# Reading an Interface: A Nanobody on a Phage-Related Protein

The surface that this binder covers is a patchwork. Greasy side chains from the target's strands and helices form its middle, and charged residues of both signs are scattered around them. A binder here has to bury oil and answer charge at the same time.

The target is a phage-related protein from Persephonella, and the chain shown may be only one domain of it. The binder is a nanobody, a single antibody domain that reaches its target mostly through three loops, CDR1, CDR2 and CDR3. Every structure here is a computed model, and whether each change helps or hurts binding is likewise a computed prediction that no experiment has checked.

Target sequence: MAEILVLTDDKVYRLYILDSVVKDIDKLKDKRSIKSIKIGIGRLAERIPNKPEQWESIKGCENLFELKIKPYRLACYVKGMDILILHIWRVQKNMSKQKRVDIEKACRIAKEVKDEFEKLVRGI

Starting binder sequence: QVQLVQSGGGLVQAGGSLRLSCAASVRLRLLNAIGWYRQAPGKQRELVADIDTRGDTNYADSGKGRFTISRDNAKNTVYLQMNRLKPEDTAVYYCHAKDWIDSDDNAWGQGTQVTVSS

Here is the predicted structure of the unmutated complex.
């Protein structure tokens, strides 16, 4: 059950987030990590990062990008000036299998919510 | 910008009860904390109670045991139930919220007068 929440609509980019991602972030035990993630999301509303260490396309998934806030990644679906944050995961050393699983999950979520998100963006 | 619309309040005799409501323009899940402050004439605004996204409540000593904060996520509304009201509870009550994404961005309701007569 993917509920899309409007985070901001008065900045350069309009940000949206799945309710499940809000829950996942709030469940983190490390308050500094929660703060860093929220700051990174807030900065995204003003500017898409231009360095691959911060922002990178996800190959094989249309319009999907990873926002990198070490040690976390956020999958972001981008349609013009509208950005939907739809998945978060932690990256650990020597865990490439886990990263692949999380990327595949993000792609599946994107396919599941794409039509609803694009309809919301257009008001259709 | 988060907008908070308050309702409730008014005049009540000592020992009585009032329920304050605060409706948010966004889902309550997108507010780190939401609750009430109050300001009596000639005094500084002080916290009364708040509730965070985890459901953890925080009460000021002045209302502890008499005041209960709760939320209804479906209505995007939080409530302050105030029982056994005392004349010293007379104040303007302000709903307050901290934005989930920007903790420095505070939202305030319009204020509602609570007057407790002896």
């Amino acid at each position: 059950m993917a509920e899309i929440l409007v985070l901001t609509d008065d900045k350069v980019y309009r940000l949206y987030i799945l309710d499940s991602v809000v829950k996942d972030i709030d469940k983190l035990k490390d308050k500094r990590s929660i703060k860093s993630i929220k700051i990174g999301i807030g900065r995204l509303a003003e500017r898409i990062p231009n360095k691959p260490e911060q922002w990178e396309s996800i190959k094989g998934c249309e319009n999907l990008f990873e926002l990198k806030i070490k040690p976390y990644r956020l999958a972001c679906y981008v349609k013009g000036m509208d950005i939907l944050i739809l998945h978060i995961w932690r990256v650990q050393k020597n865990m490439s299998k886990q990263k692949r699983v999380d990327i595949e999950k993000a792609c599946r979520i994107a396919k599941e919510v794409k039509d609803e998100f694009e309809k919301l963006v257009r008001g259709i | 910008q988060v907008q908070l619309v308050q309702s409730g309040g008014g005049l009540v005799q000592a020992g009585g009860s009032l329920r304050l409501s605060c409706a948010a323009s966004v889902r309550l899940r997108l507010l780190n904390a939401i609750g009430w402050y109050r300001q009596a004439p000639g005094k500084q605004r002080e916290l009364v109670a708040d509730i965070d996204t985890r459901g953890d409540t925080n009460y000021a000593d002045s209302g502890k045991g008499r005041f209960t904060i709760s939320r209804d996520n479906a209505k995007n509304t939080v409530y302050l139930q105030m029982n056994r009201l005392k004349p010293e509870d007379t104040a303007v009550y302000y709903c307050h919220a901290k934005d989930w994404i920007d903790s420095d961005d505070n939202a305030w309701g319009q204020g509602t007068q609570v007057t407790v007569s002896s």

Residues are numbered sequentially along each chain, not by an antibody scheme.

In the starting model, the binder's CDR3 supplies W100, which lies against the target's L7, I17, V22, I25, D26 and K38 and hydrogen-bonds to D26. Its neighbour I101 rests on the target's K38 and I41. From CDR1, R27 forms a salt bridge with the target's E3, R29 forms one with D19, L30 covers L5 and L7, and N32 hydrogen-bonds to K38. From CDR2, R54 hydrogen-bonds to the backbone of D26.

Each trial changes the working design, meaning the best design so far. A mutation is carried forward only if the prediction improves.

## Trial 1: L30G

What does L30G, in CDR1, do to the binder's affinity for the target? Predicted affinity decreases, by a clear margin.

L30 lays a greasy side chain over the target's L5 and L7. Glycine has no side chain to put there, and the model finds no placement for the variant that can be trusted. The likely reason for the drop is the lost hydrophobic cover. The working design keeps L30.

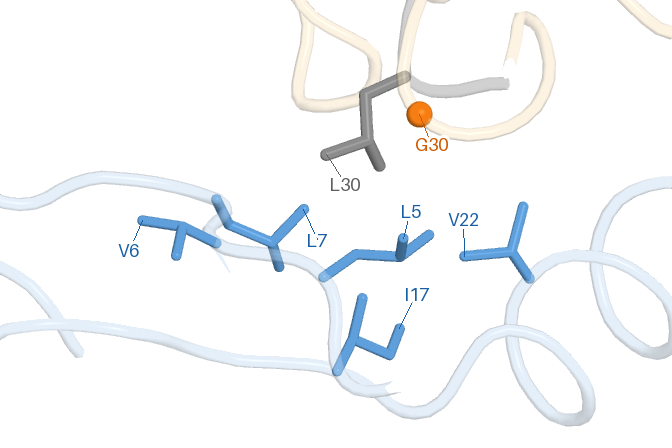
Close-up of L30G near the target's L5, L7 and V22, with the old side chain in gray, the new one in orange and the target's residues in blue. Each close-up shows one of several predicted models, with close polar atoms joined by dashes; a bond that most other predictions lack is treated as absent in the text.

## Trial 2: N32E

Is there any binding penalty from N32E, also in CDR1? None is predicted; the mutation is a bonus.

N32 makes a hydrogen bond to the target's K38. E32 meets the same lysine with a negative charge, and the hydrogen bond gives way to a salt bridge. Opposite charges attract, which probably explains the gain. The working design now carries E32.

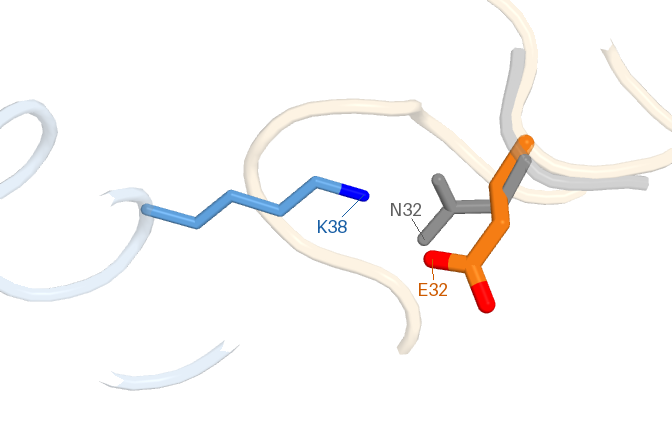
Close-up of N32E beside the target's K38.

## Trial 3: W100E

Is W100E, in CDR3, harmful or helpful to the complex with the target? Harmful, according to the prediction, and severely so.

W100 spreads over the target's L7, I17, V22, I25, D26 and K38, hydrogen-bonds to D26, and adds a hydrogen bond from its own backbone to K38. The variant has no reliable modelled pose, so its new contacts cannot be read. Glutamate is smaller and charged, and it presumably cannot replace a broad aromatic side chain on a largely greasy patch. W100 stays.

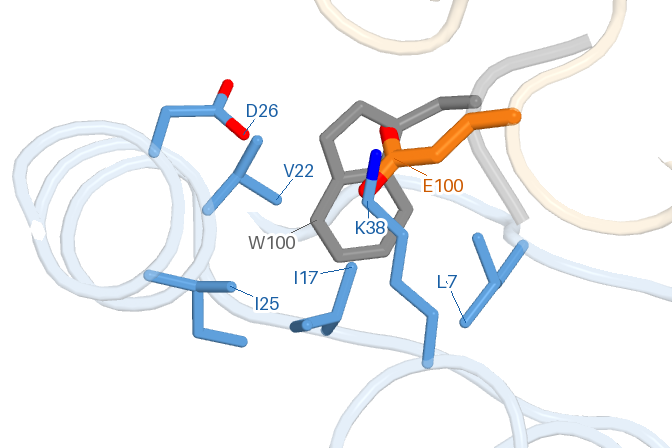
Close-up of W100E laid onto the earlier design's pose, with the target's L7, V22, I25, D26 and K38 among the residues drawn.

## Trial 4: L30F

Would you expect L30F to destabilise the binder–target complex? Yes, the complex is likely destabilised, to a plain degree.

Phenylalanine is as greasy as leucine but bulkier. F30 touches the target's L5 and V22, no longer L7, and gains a backbone-to-backbone hydrogen bond with V6. The whole pose shifts, however. The binder's R27 loses both its salt bridge with E3 and its contact with L5, while R29 picks up a salt bridge with D10 and leaves L5. The extra bulk probably disturbs the neighbours more than it helps. L30 stays.

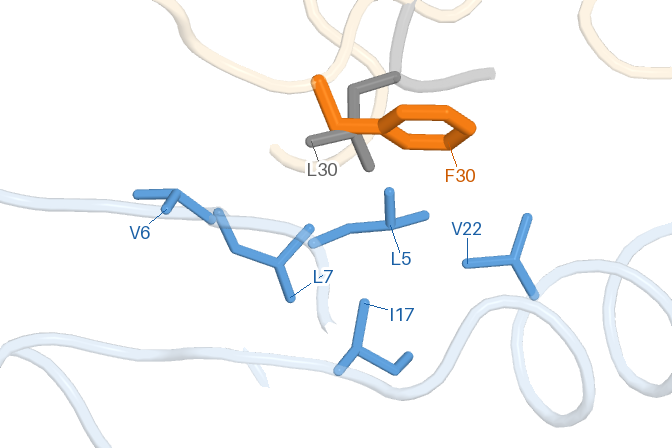
Close-up of L30F near the target's L5, V6, L7 and V22.

## Trial 5: R29I and I101L

Is the variant carrying both R29I, in CDR1, and I101L, in CDR3, an improvement over the working design for binding the target? Yes, it is a predicted improvement.

R29 touches the target's L5, V22 and K23 and forms a salt bridge with D19, but it also holds its positive charge close to that of K23. I29 gives up the salt bridge and keeps V22 and K23. At the other site, L101 makes the same contacts as I101, with L7, K38 and I41. The binder's L30 loses its contact with L7 in this model. Relief from the like charge near K23 may contribute, but the two mutations arrive together and the gain cannot be divided between them. Both enter the working design.

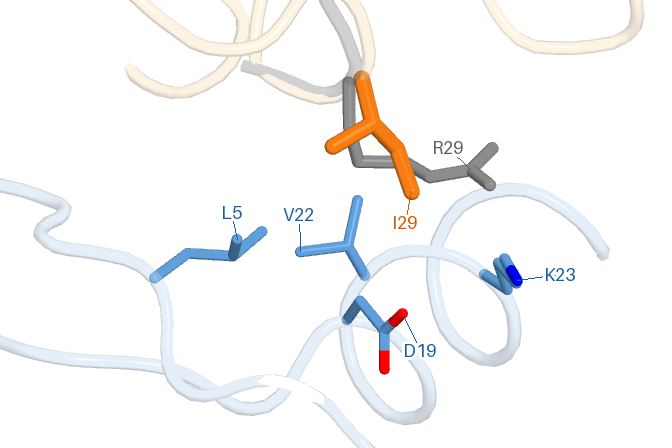
Close-up of R29I near the target's L5, D19, V22 and K23.

## Trial 6: R27L

If the R27L variant were made, would it lose grip on the target? Yes, its grip is expected to loosen greatly.

R27, in CDR1, pairs with the target's E3 and also rests on L5. L27 keeps the contact with L5 but has nothing to offer E3, and the binder's I29 loses its touch on V22. The likely cost is a greasy side chain sitting where a polar, positively charged one faced an acid. R27 stays.

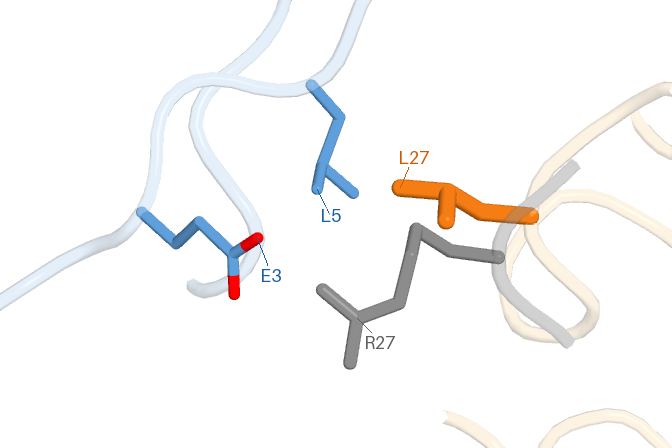
Close-up of R27L beside the target's E3 and L5.

## Trial 7: W100N

How does W100N affect the binder's affinity for the target? Predicted affinity decreases, and the drop is large.

The mutation returns to the CDR3 tryptophan and its wide contact with the target's L7, I17, V22, I25, D26 and K38. Asparagine is small and polar but uncharged. Again the model gives no dependable pose, so the contacts cannot settle the cause. The missing aromatic bulk is the probable one. W100 stays.

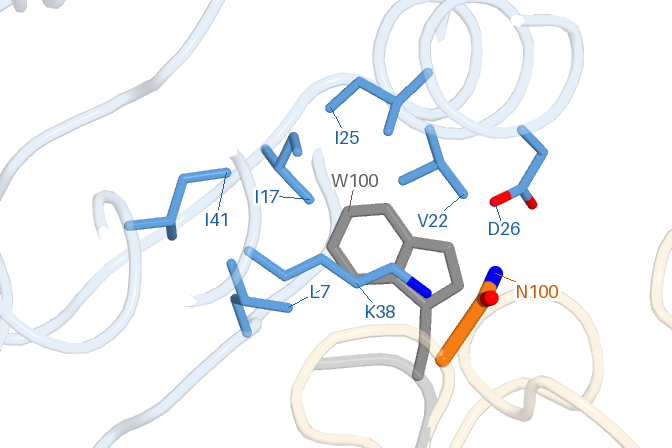
Close-up of W100N laid onto the earlier design's pose, with the target's L7, V22, I25, D26 and K38 among the residues drawn.

## Trial 8: L101E

Does L101E, in CDR3, carry a binding penalty? Yes, a heavy one is predicted.

L101 sits against the target's L7, K38 and I41. With glutamate the model cannot place the binder confidently. One might hope for a charge pair with K38, but an acid is a poor partner for L7 and I41, and that mismatch probably dominates. L101 stays.

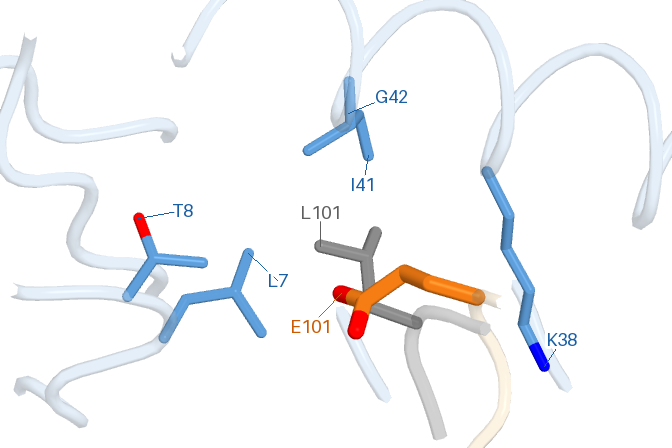
Close-up of L101E laid onto the earlier design's pose, near the target's L7, K38, I41 and G42.

## Trial 9: R27H

Is R27H harmful or helpful to the complex with the target? Neither; it is predicted to be roughly neutral.

H27 keeps R27's contact with the target's L5, but the salt bridge with E3 is gone from the model. Losing that salt bridge therefore need not be costly in itself. Histidine, unlike leucine, is polar and can carry a positive charge, which may be why it is tolerated beside E3. With no gain to carry forward, the working design keeps R27.

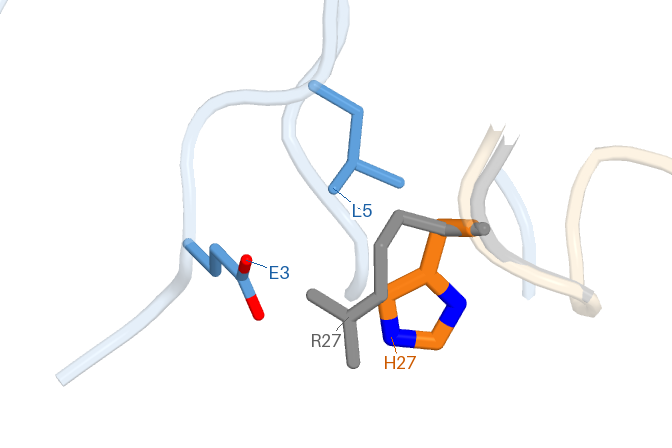
Close-up of R27H beside the target's E3 and L5.

## Trial 10: T53K

Would you expect T53K, in CDR2, to destabilise the binder–target complex? No, the complex is likely stabilised.

T53 makes a hydrogen bond to the target's D26. K53 reaches the same aspartate, lies against it and forms a salt bridge. Placing a positive charge beside an acid is the likely source of the gain. K53 joins the working design.

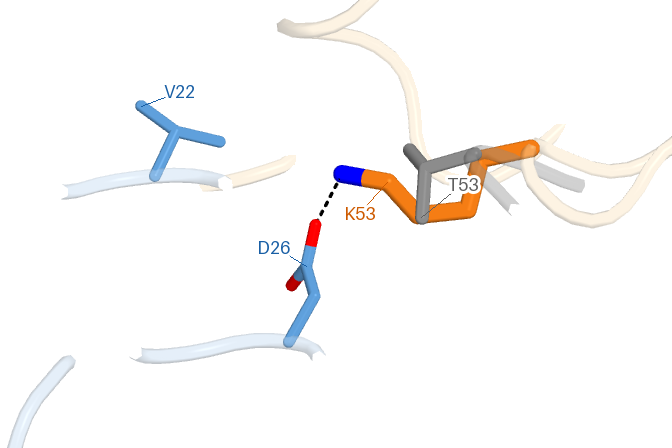
Close-up of T53K near the target's V22 and D26.

## Trial 11: L101D

Is the L101D variant an improvement over the working design for binding the target? No, it is a predicted step backward, and a long one.

The L101 side chain covers the target's L7, K38 and I41. Aspartate is shorter than glutamate and just as acidic, and the model again offers no pose to rely on. A charged side chain is probably out of place against L7 and I41, whatever its length. L101 stays.

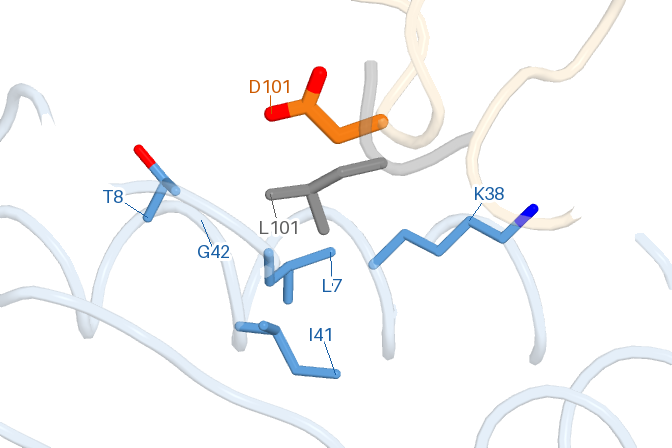
Close-up of L101D near the target's L7, K38, I41 and G42.

## Trial 12: L30F, on the current working design

If L30F were made in the present working design, would the binder lose grip on the target? Yes, its grip is expected to loosen greatly.

L30 rests on the target's L5 and L7. F30 touches more, namely L5, V6, L7 and I17. Yet its binder neighbours retreat: R27 leaves L5, W100 leaves I17 and L101 leaves L7. The larger ring probably takes space that these residues were using. L30 stays.

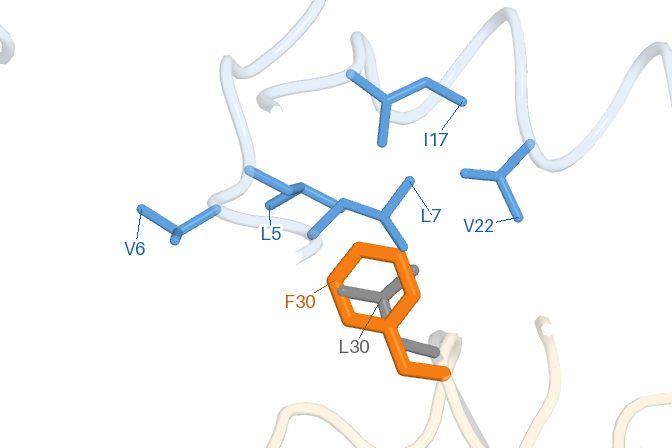
Close-up of L30F near the target's L5, V6, L7, I17 and V22.

## Trial 13: I29D and L30I

What do I29D and L30I, both in CDR1, together do to the binder's affinity for the target? Predicted affinity decreases sharply.

I29 touches the target's V22 and K23, while D29 holds no steady contact. I30 keeps L5 but lets go of L7. The binder's L101 also drops L7 and picks up G42. Swapping a greasy residue for an acid beside V22 is a plausible cause, but the pair is not separated here, so neither mutation can be blamed alone. The working design keeps I29 and L30.

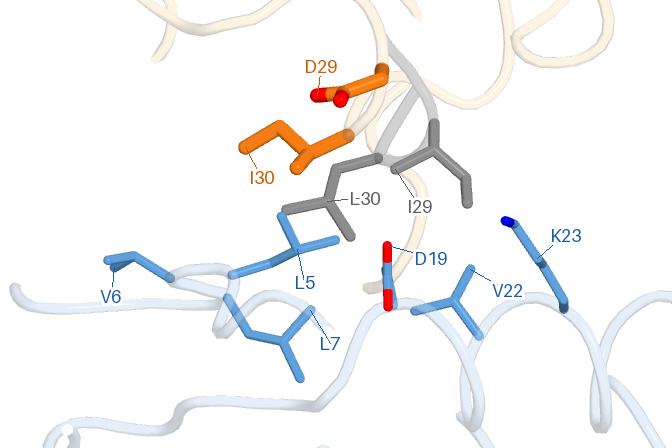
Close-up of I29D and L30I near the target's L5, L7, D19, V22 and K23.

## Trial 14: L31I

Any binding penalty from L31I, in CDR1? None is predicted, and no bonus either.

Neither L31 nor I31 holds a steady contact with the target. The two side chains are also alike in size and greasiness, so a flat result is unsurprising. The working design keeps L31.

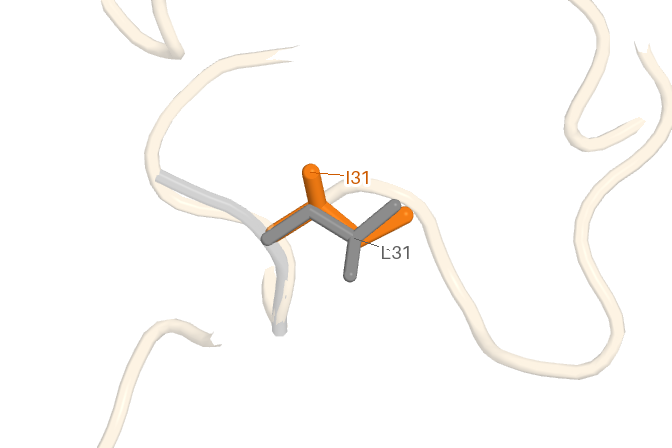
Close-up of L31I, with no target residue close enough to be drawn.

## Trial 15: L30I and L101E

Is the pairing of L30I with L101E harmful or helpful to the complex with the target? Harmful, the prediction says, and strongly.

I30 keeps both of L30's contacts, with the target's L5 and L7. E101 loses L7, K38 and I41 and gains only a hydrogen bond to the backbone of G42. Elsewhere, the binder's Q1 gains a backbone hydrogen bond to D9, and W100 loses its hydrogen bond to D26. L101E alone already brings a large predicted loss, so it probably accounts for much of this one; any share from L30I stays unknown. L30 and L101 remain.

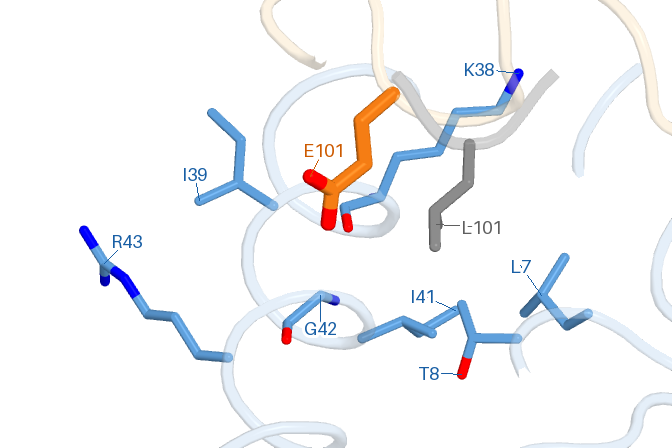
Close-up of L101E near the target's L7, K38, I41 and G42.

## Trial 16: R54F

Would you expect R54F, in CDR2, to destabilise the binder–target complex? No, its stability likely stays about the same.

In the current working design, R54 holds no steady contact with the target. F54 touches D26, but an aromatic ring offers an acid no opposite charge, which may be why the new contact brings no predicted benefit. The working design keeps R54.

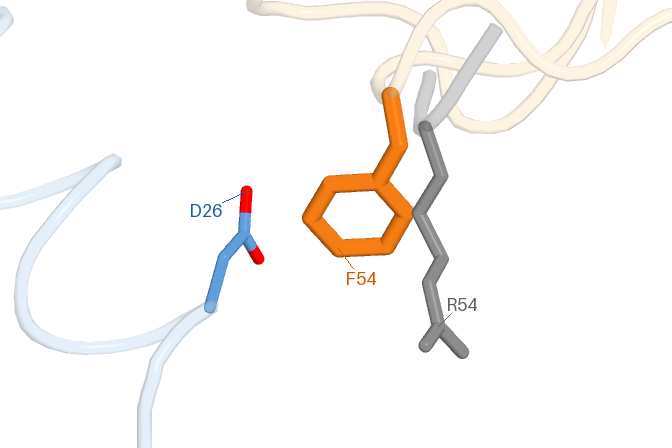
Close-up of R54F beside the target's D26.

## The best design

The best design overall is the one completed by T53K. It differs from the start by R29I, N32E, T53K and I101L, and its predicted binding is far better than that of the starting design.

Final binder sequence: QVQLVQSGGGLVQAGGSLRLSCAASVRLILLEAIGWYRQAPGKQRELVADIDKRGDTNYADSGKGRFTISRDNAKNTVYLQMNRLKPEDTAVYYCHAKDWLDSDDNAWGQGTQVTVSS

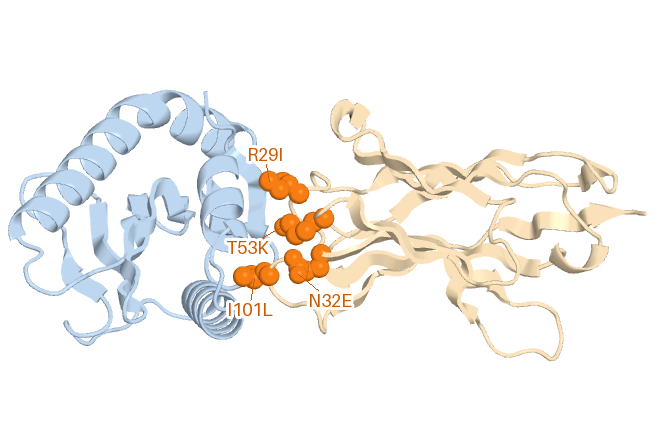
The whole final complex, with the target in pale blue, the binder in pale orange and the side chains that differ from the start as orange spheres.

## What this target wants from a binder

The predictions favor a greasy centre with well-placed charges around it. W100 is the anchor over the target's L7, I17, V22, I25 and K38. Both smaller, polar replacements bring large predicted losses, so this position seems to need broad aromatic bulk. Position 101 needs a greasy side chain against L7, K38 and I41, and both acids tried there do badly.

Position 30 favors leucine over L5 and L7. Glycine is too little and phenylalanine apparently too much, while isoleucine appears only alongside other mutations and remains unjudged. Position 29 accepts isoleucine beside V22 and K23, though its benefit is tied up with I101L, and the case against aspartate there is tied up with L30I.

Charge pays where it meets its opposite: an acid at 32 for the target's K38, and a lysine at 53 for D26. Near E3, position 27 tolerates arginine or histidine but not leucine, which suggests keeping a polar side chain able to carry positive charge. Positions 31 and 54 look forgiving in the single swaps tried.

What the predictions advise against is putting acids on the greasy patch, trimming the tryptophan, or adding bulk at 30 that pushes its neighbours away.